# Tuning a minibinder against a clostridial ArsR-family regulator

The target, an ArsR-family transcriptional regulator from Clostridia (possibly one domain of it): MEENIIKMKADILKALAHPTRVKILENLREGERCVCEIIDDLGIEQSNVSQHLAVLKKLDIVVSRKDGLRVNYQVKHQQIFKLLDLLGSILLSQAENTVSLLKGLKRDEGDNTH

The starting design, a 77-residue minibinder: SDWAEFKKAINPAVDEFLAKNPEIKDKAKFREDFLDLARDVFDATPDMTLEQLIAYAKSPSVRSMLRDWAEFVIDNQ

Predicted structure:
Amino acid sequence: MEENIIKMKADILKALAHPTRVKILENLREGERCVCEIIDDLGIEQSNVSQHLAVLKKLDIVVSRKDGLRVNYQVKHQQIFKLLDLLGSILLSQAENTVSLLKGLKRDEGDNTH
Amino acid sequence: SDWAEFKKAINPAVDEFLAKNPEIKDKAKFREDFLDLARDVFDATPDMTLEQLIAYAKSPSVRSMLRDWAEFVIDNQ
Repeated sequence: MEENIIKMKADILKALAHPTRVKILENLREGERCVCEIIDDLGIEQSNVSQHLAVLKKLDIVVSRKDGLRVNYQVKHQQIFKLLDLLGSILLSQAENTVSLLKGLKRDEGDNTH
Repeated sequence: SDWAEFKKAINPAVDEFLAKNPEIKDKAKFREDFLDLARDVFDATPDMTLEQLIAYAKSPSVRSMLRDWAEFVIDNQ
């Protein structure tokens, strides 16, 4: 039971672990979009976008709705956007730590050049 | 049908991939799952001609999708 839940959590993280899939999910923040609209917004080839949407659907991150010749996608669980937002917060914190470390090193180098 | 011809073009790529990746235990399920992914691509690309679909099926993009899906399968078996 608990081991199965751990694997399911890892699968969600793996679904997000591709730049194109992150871009697609960010595009879907505004709600349901057709594949054509996602392609236009991202400037990425149609089969590539469709390929990543299929993976996201298979992993239950998005759902599709066929409307004639159009296929529309939306995020199944809004909590995915909260997860993406937390990743952004981690990146900001890492950047702040790196800047602080580099300023310390730069100050030491400057003091030694007398 | 265009799907039937596209599927015919996909299956050799799946066969080659499975031969090179023996760690995939349930080959029949892997193929079934991958054909589901391929169907979603087919449905979302109504503007592609059959010639373009066959070229896509033989492309590095399909091999990339095979690798991506295999990563999930191997980690969960």

The site centred on a helical stretch of the target bearing Q46, S47, S50, Q51, A54, V55, K57, K58 and L59. Around it lay the target's helical D11, K14 and V35, strand residues K66, V71 and Y73, and loop residue L69. The binder met this surface mainly with helices 2 and 4.

All structures and binding effects here were computed, not measured, and could be wrong. Each candidate was built on the best design so far, the template, and compared with it.

## 1. D43Y

D43Y was predicted to underperform the template by a wide margin. D43, on binder helix 2, had formed a salt bridge with target K66, and with tyrosine there the complex could not be modelled reliably. Losing the charge, adding a bulky ring, or both may have been responsible.

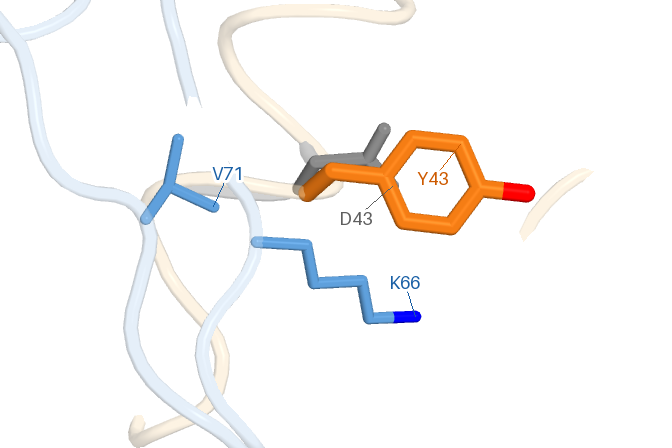
D43Y beside target K66 and V71, with the old side chain in gray, the new one in orange and target residues in blue. Dashes in these pictures mark polar contacts in a single prediction; some don't hold up in repeat predictions, and the text doesn't count them.

## 2. D33E

Introducing D33E left predicted binding about steady, and the template was kept. On binder helix 2, D33 had both rested against target K58 and paired with its charge. The longer glutamate kept the packing but lost the salt bridge. That pairing seemed dispensable, perhaps because the binder's D36 also engaged the lysine.

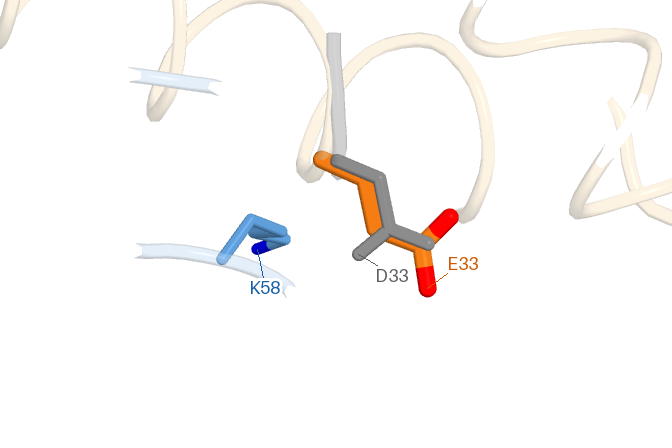
D33E next to target K58.

## 3. D40N+P46L+N76H

When the binder carried D40N+P46L+N76H, its predicted affinity fell sharply, and no dependable pose emerged. In the template, helix 2 residue D40 lay against target A54 and K57, forming a salt bridge with the lysine. The binder's loop residue P46 grazed target Q46 and L69, while its N76, on helix 4, hydrogen-bonded to target D11. Neutralizing D40 was a plausible cause, but the mutations could not be separated.

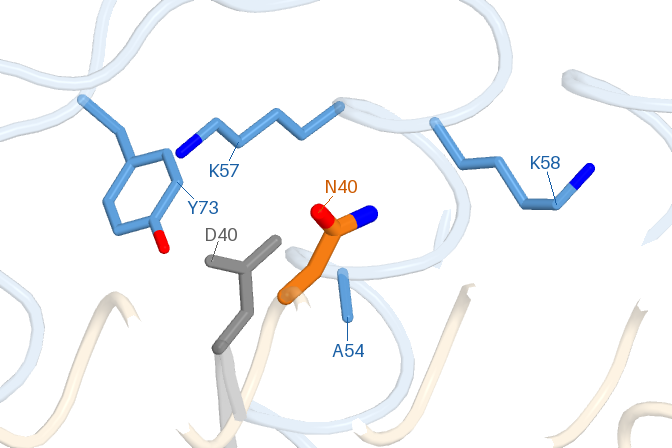
D40N among target A54, K57, K58 and Y73.

## 4. M48N

With M48N, the computed result was essentially no change in binding, so the template stood. Neither methionine nor asparagine at this binder loop position held a lasting contact with the target, which probably explained the tolerance. Nearby, the binder's P46 settled against target L69, to no evident benefit.

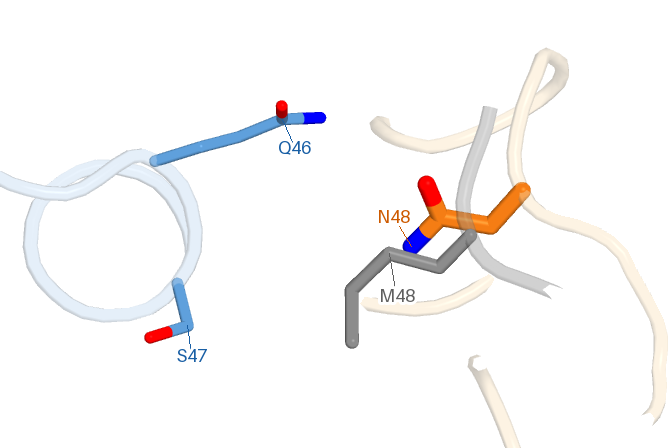
M48N, shown with target Q46 and S47.

## 5. D36Y+D40E+S61T

By the model's reckoning, D36Y+D40E+S61T was a far weaker binder than the template, with no trustworthy placement on the target. The binder's D36 and D40 had paired with target K58 and K57, respectively, and its S61, on helix 4, had made a backbone hydrogen bond to target Q51. Tyrosine removed a charge, glutamate lengthened an acidic side chain, and threonine added a branch within a helix. Any of these could have contributed.

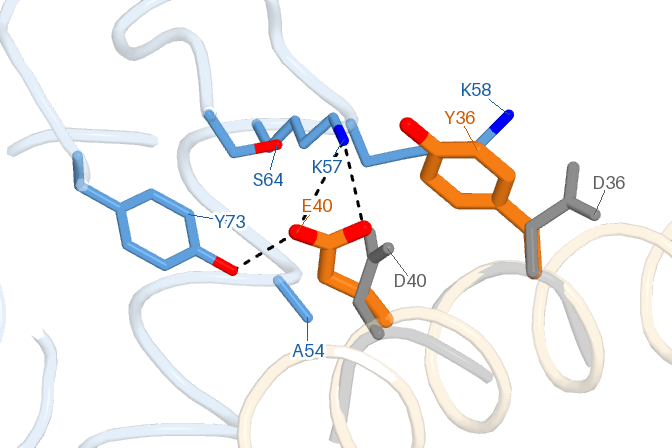
D40E and D36Y, with target A54, K57, K58, S64 and Y73.

## 6. K20E+D36E+T45N

K20E+D36E+T45N ranked below the template in predicted binding. K20, on binder helix 1, had no persistent target contact, whereas D36 paired with target K58 and the binder's loop residue T45 leaned on target Q46. The candidate's pose was too uncertain to show what the replacements did, so none could be singled out.

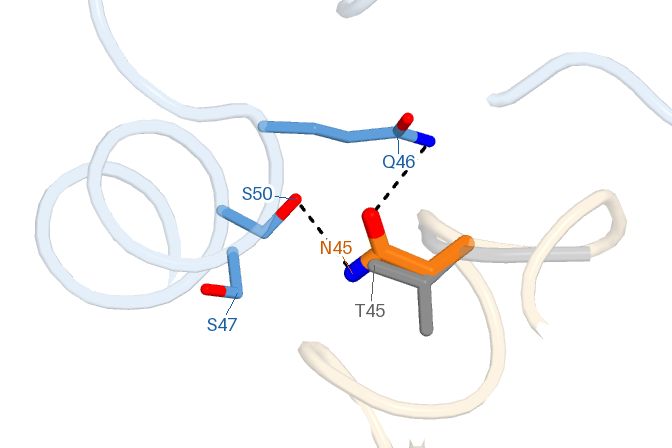
T45N near target Q46, S47 and S50.

## 7. D40Q

Introducing D40Q gave much looser predicted binding and no credible pose. Here binder position 40 changed alone. Glutamine is neutral and longer than aspartate, so it could not reproduce the salt bridge to target K57 and may have fitted poorly beside target A54. Asparagine and glutamate had also fared badly here, though alongside other mutations. Together, these results suggested that the short acid mattered.

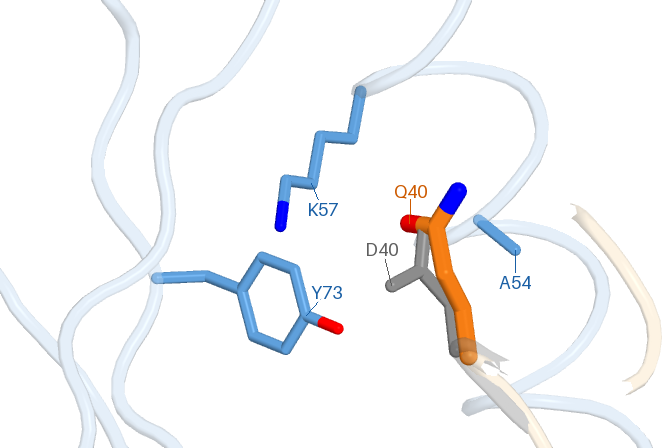
D40Q with target A54, K57 and Y73.

## 8. L37D

Once the binder carried L37D, its expected affinity dropped steeply, and the model found no convincing complex. L37, on binder helix 2, had nestled against target A54, V55 and K58. Despite the nearby lysine, this patch is largely nonpolar, and burying a carboxylate there would probably cost more in lost hydration than any charge pairing could repay.

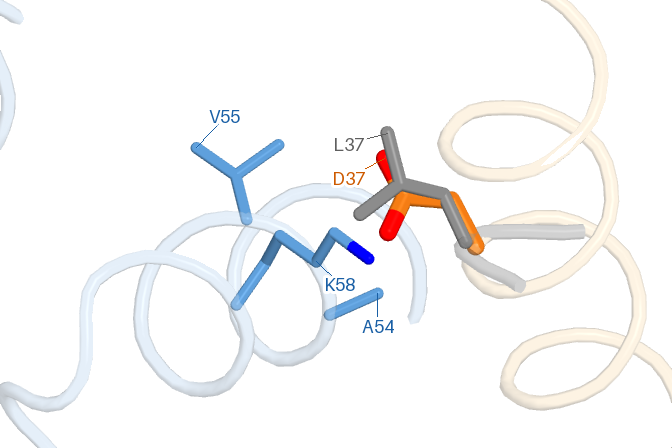
L37D laid onto the template's pose, with target A54, V55 and K58.

## 9. D75N

D75N made no appreciable difference to computed binding and was not adopted. D75, on binder helix 4, had formed a salt bridge with target K14, which asparagine only brushed. The binder's E71 came to rest against that lysine, possibly compensating. This charge pair appeared much less important than the one at binder position 40.

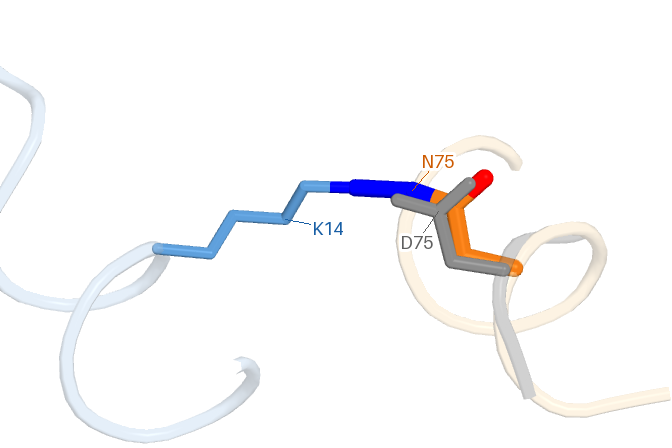
D75N beside target K14.

## 10. W69Y

The model judged W69Y a weaker binder than the template. The tryptophan, on binder helix 4, had spanned target K58 and L59, but tyrosine reached only K58. The binder also lost the salt bridge from D36 to target K58 and the contact between F72 and target A15. The broad indole probably covered nonpolar surface beyond a single ring's reach and helped seat its neighbours.

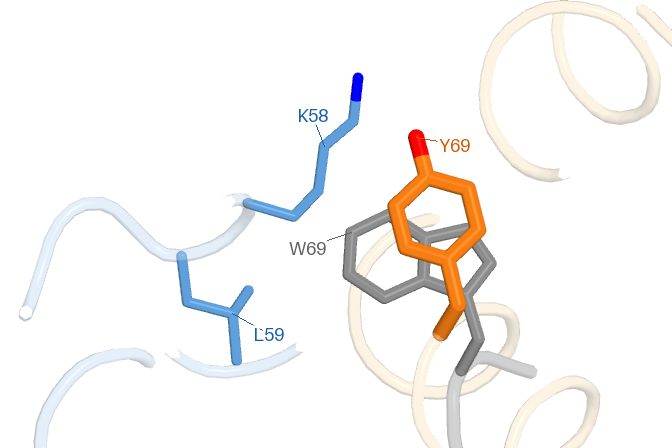
W69Y with target K58 and L59.

## 11. L37M

L37M outperformed the template in the prediction and became the new template. Methionine touched the same target residues as leucine, A54, V55 and K58, while the binder's F72 gained a contact with target D11. The unchanged local contacts did not explain the gain, though a flexible, unbranched side chain may have fitted the patch more closely. Unlike aspartate, it kept the position hydrophobic.

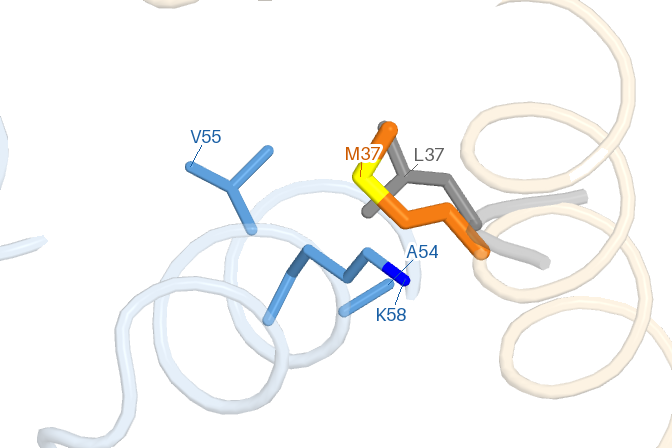
L37M against target A54, V55 and K58.

## 12. D36E+T45S+M65F

Adding D36E+T45S+M65F gave tighter predicted binding, and all three joined M37 in the template. The binder's E36 preserved the salt bridge to target K58. Its S45 only skimmed target Q46 and S50, where threonine had sat against Q46. On binder helix 4, F65 lay against target Q51, as methionine had.

Elsewhere, the binder's D75 and N76 gained packing with target K14 and K7, respectively, while its D40 lost contact with target A54 and its S61 lost the backbone hydrogen bond to target Q51. A rigid ring might cover that glutamine better, but no mutation could be credited individually. D36E had also appeared in candidate 6, so it was evidently no guarantee of improvement.

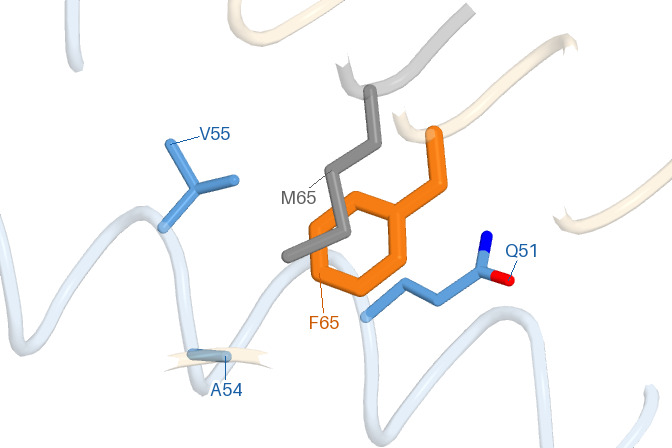
M65F with target Q51, A54 and V55.

## 13. D33Y+A44V+S45T

With D33Y+A44V+S45T in the binder, predicted affinity fell a long way and the pose became unreliable. The binder's D33 had paired with target K58, and its S45 had lightly touched target Q46 and S50. A44, at the end of binder helix 2, had tucked against target V35 and made a backbone hydrogen bond to target Q46.

Threonine had been accommodated at position 45 before, and the salt bridge from position 33 had seemed expendable. Crowding by the tyrosine or the branched valine was therefore a reasonable but untested explanation.

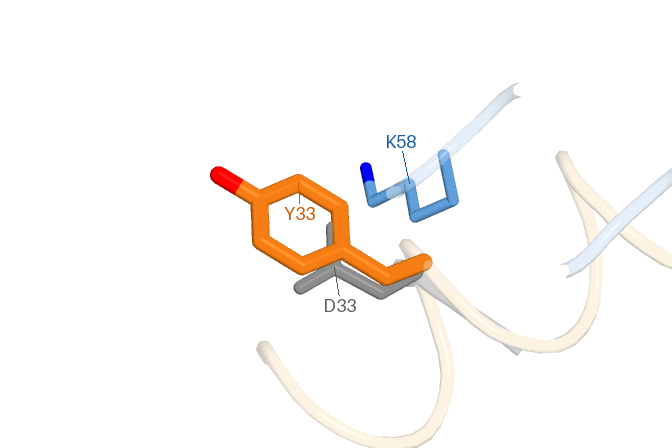
D33Y laid onto the template's pose, beside target K58.

## 14. Y56Q

Y56Q brought a computed loss of binding. Y56, on binder helix 3, had lain across target S47 and Q51 and hydrogen-bonded to Q51. Glutamine made only glancing contact with S47, and the binder's N76 lost its hydrogen bond to target D11. A polar group apparently was not enough without the ring's reach and surface.

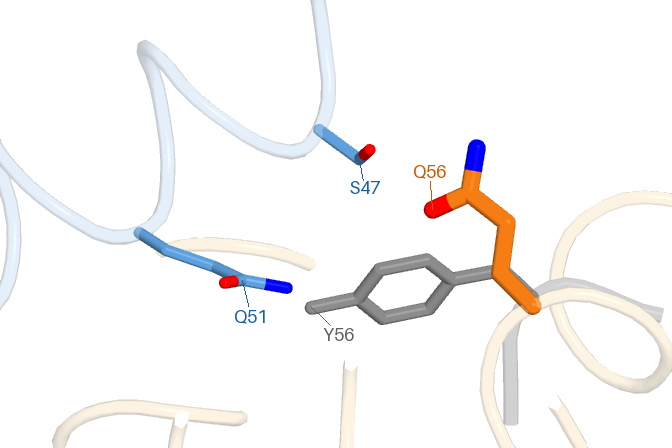
Y56Q near target S47 and Q51.

## 15. Y56F

By the model's estimate, Y56F bound more weakly than the template. Phenylalanine retained the packing against target S47 and Q51 but, lacking the hydroxyl, made no hydrogen bond to Q51. The binder's N76 also slipped away from target K7. Since the ring's contacts survived, the hydroxyl itself appeared to contribute.

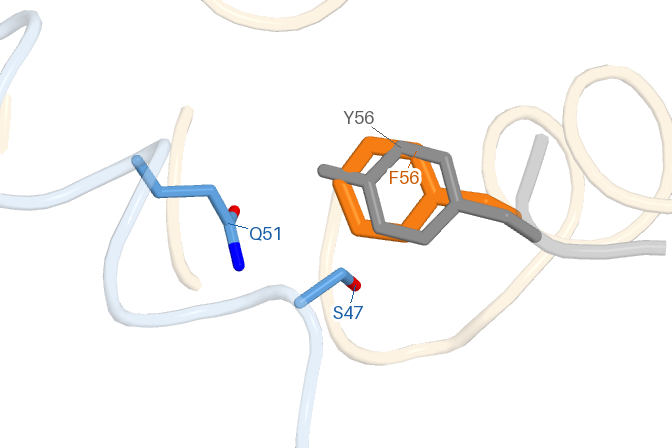
Y56F near target S47 and Q51.

## 16. Y56L

Y56L was predicted to underperform the template. Leucine still touched target S47 but gave up both the packing and the hydrogen bond with target Q51. The binder's S61 picked up a hydrogen bond to Q51, while its D75 lost packing against target K14. The new bond evidently did not make up for the missing tyrosine.

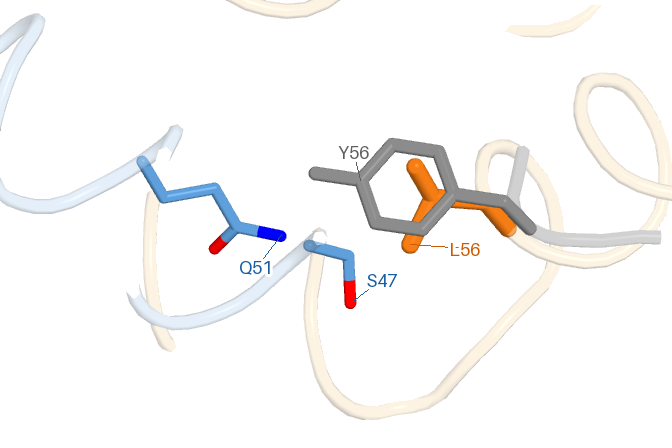
Y56L near target S47 and Q51.

## 17. F72H

Introducing F72H tightened predicted binding, and the mutation entered the template. By this stage F72, on binder helix 4, rested against target K14 and L59, and histidine kept only the contact with L59. The binder's D40 regained its packing with target A54, while its N76 lost touch with target K7. These contacts did not clearly account for the gain. A smaller, more polar ring may have suited the boundary between a leucine and charged target residues.

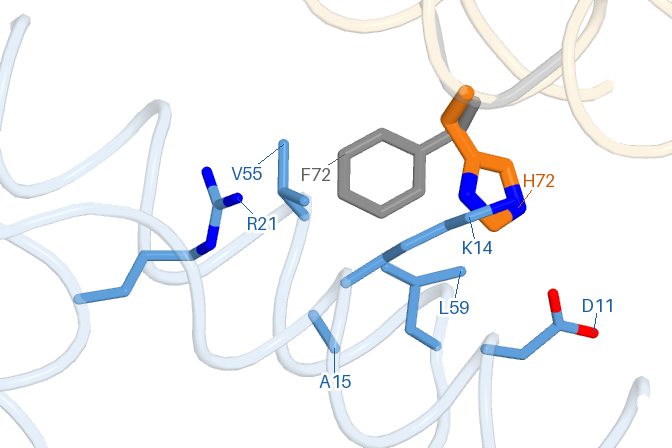
F72H among target D11, K14, A15, R21, V55 and L59.

## 18. Y56L

When the H72 template carried Y56L, its predicted affinity fell markedly. Leucine again reached target S47 but not Q51, and this time the binder's D40 lost its contact with target A54. No replacement hydrogen bond from the binder's S61 appeared, which may partly explain the larger penalty. Tyrosine was retained.

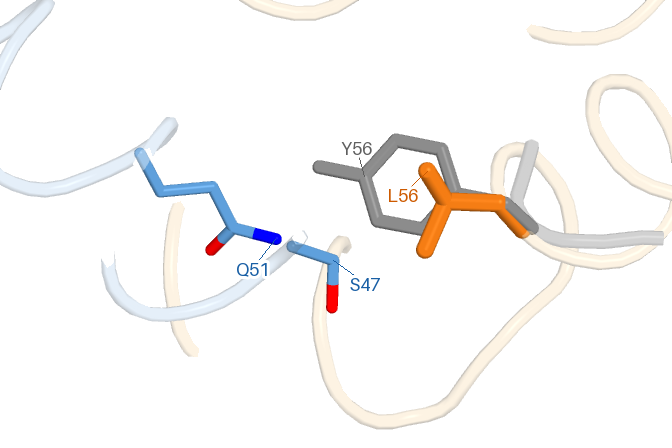
Y56L in the H72 template, with target S47 and Q51.

## The final design

Candidate 17 was the best overall, carrying D36E+L37M+T45S+M65F+F72H. It was predicted to bind far better than the starting design, with a confidently modelled interface.

Its sequence: SDWAEFKKAINPAVDEFLAKNPEIKDKAKFREDFLEMARDVFDASPDMTLEQLIAYAKSPSVRSFLRDWAEHVIDNQ

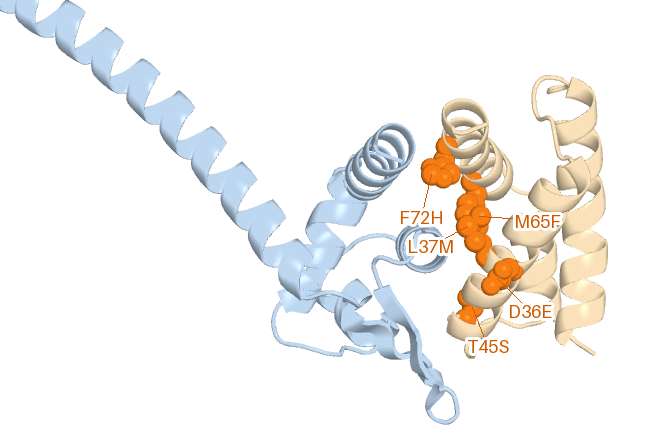
The final complex, with the target in pale blue, the binder in pale orange and side chains that differ from the start as orange spheres.

## What this target wants from a binder

The predictions favored a hydrophobic centre flanked by acids facing the target's lysines. Binder position 37 needed a nonpolar side chain against target A54, V55 and K58, with methionine preferred to leucine. The binder's W69 covered target K58 and L59, and the smaller tyrosine did worse. At binder position 56, tyrosine beat every replacement tried, probably by offering target Q51 both a ring and a hydroxyl. Histidine was preferred to phenylalanine at binder position 72, beside target L59.

Among the binder's acids, the strongest cases were for D40 facing target K57 and D43 facing target K66. Its salt bridges from positions 33 and 75 could each be lost at little predicted cost, and its position 48 tolerated change. The binder's E36, S45 and F65 were supported only as a set. Its V41, against target S50 and Q51, was never varied, and its A44 and N76 were never tested alone.

The predictions argued against burying a charge at binder position 37, replacing the aspartates at 40 and 43 with larger neutral side chains, shrinking the ring at 69, or giving up either the ring or the hydroxyl at 56.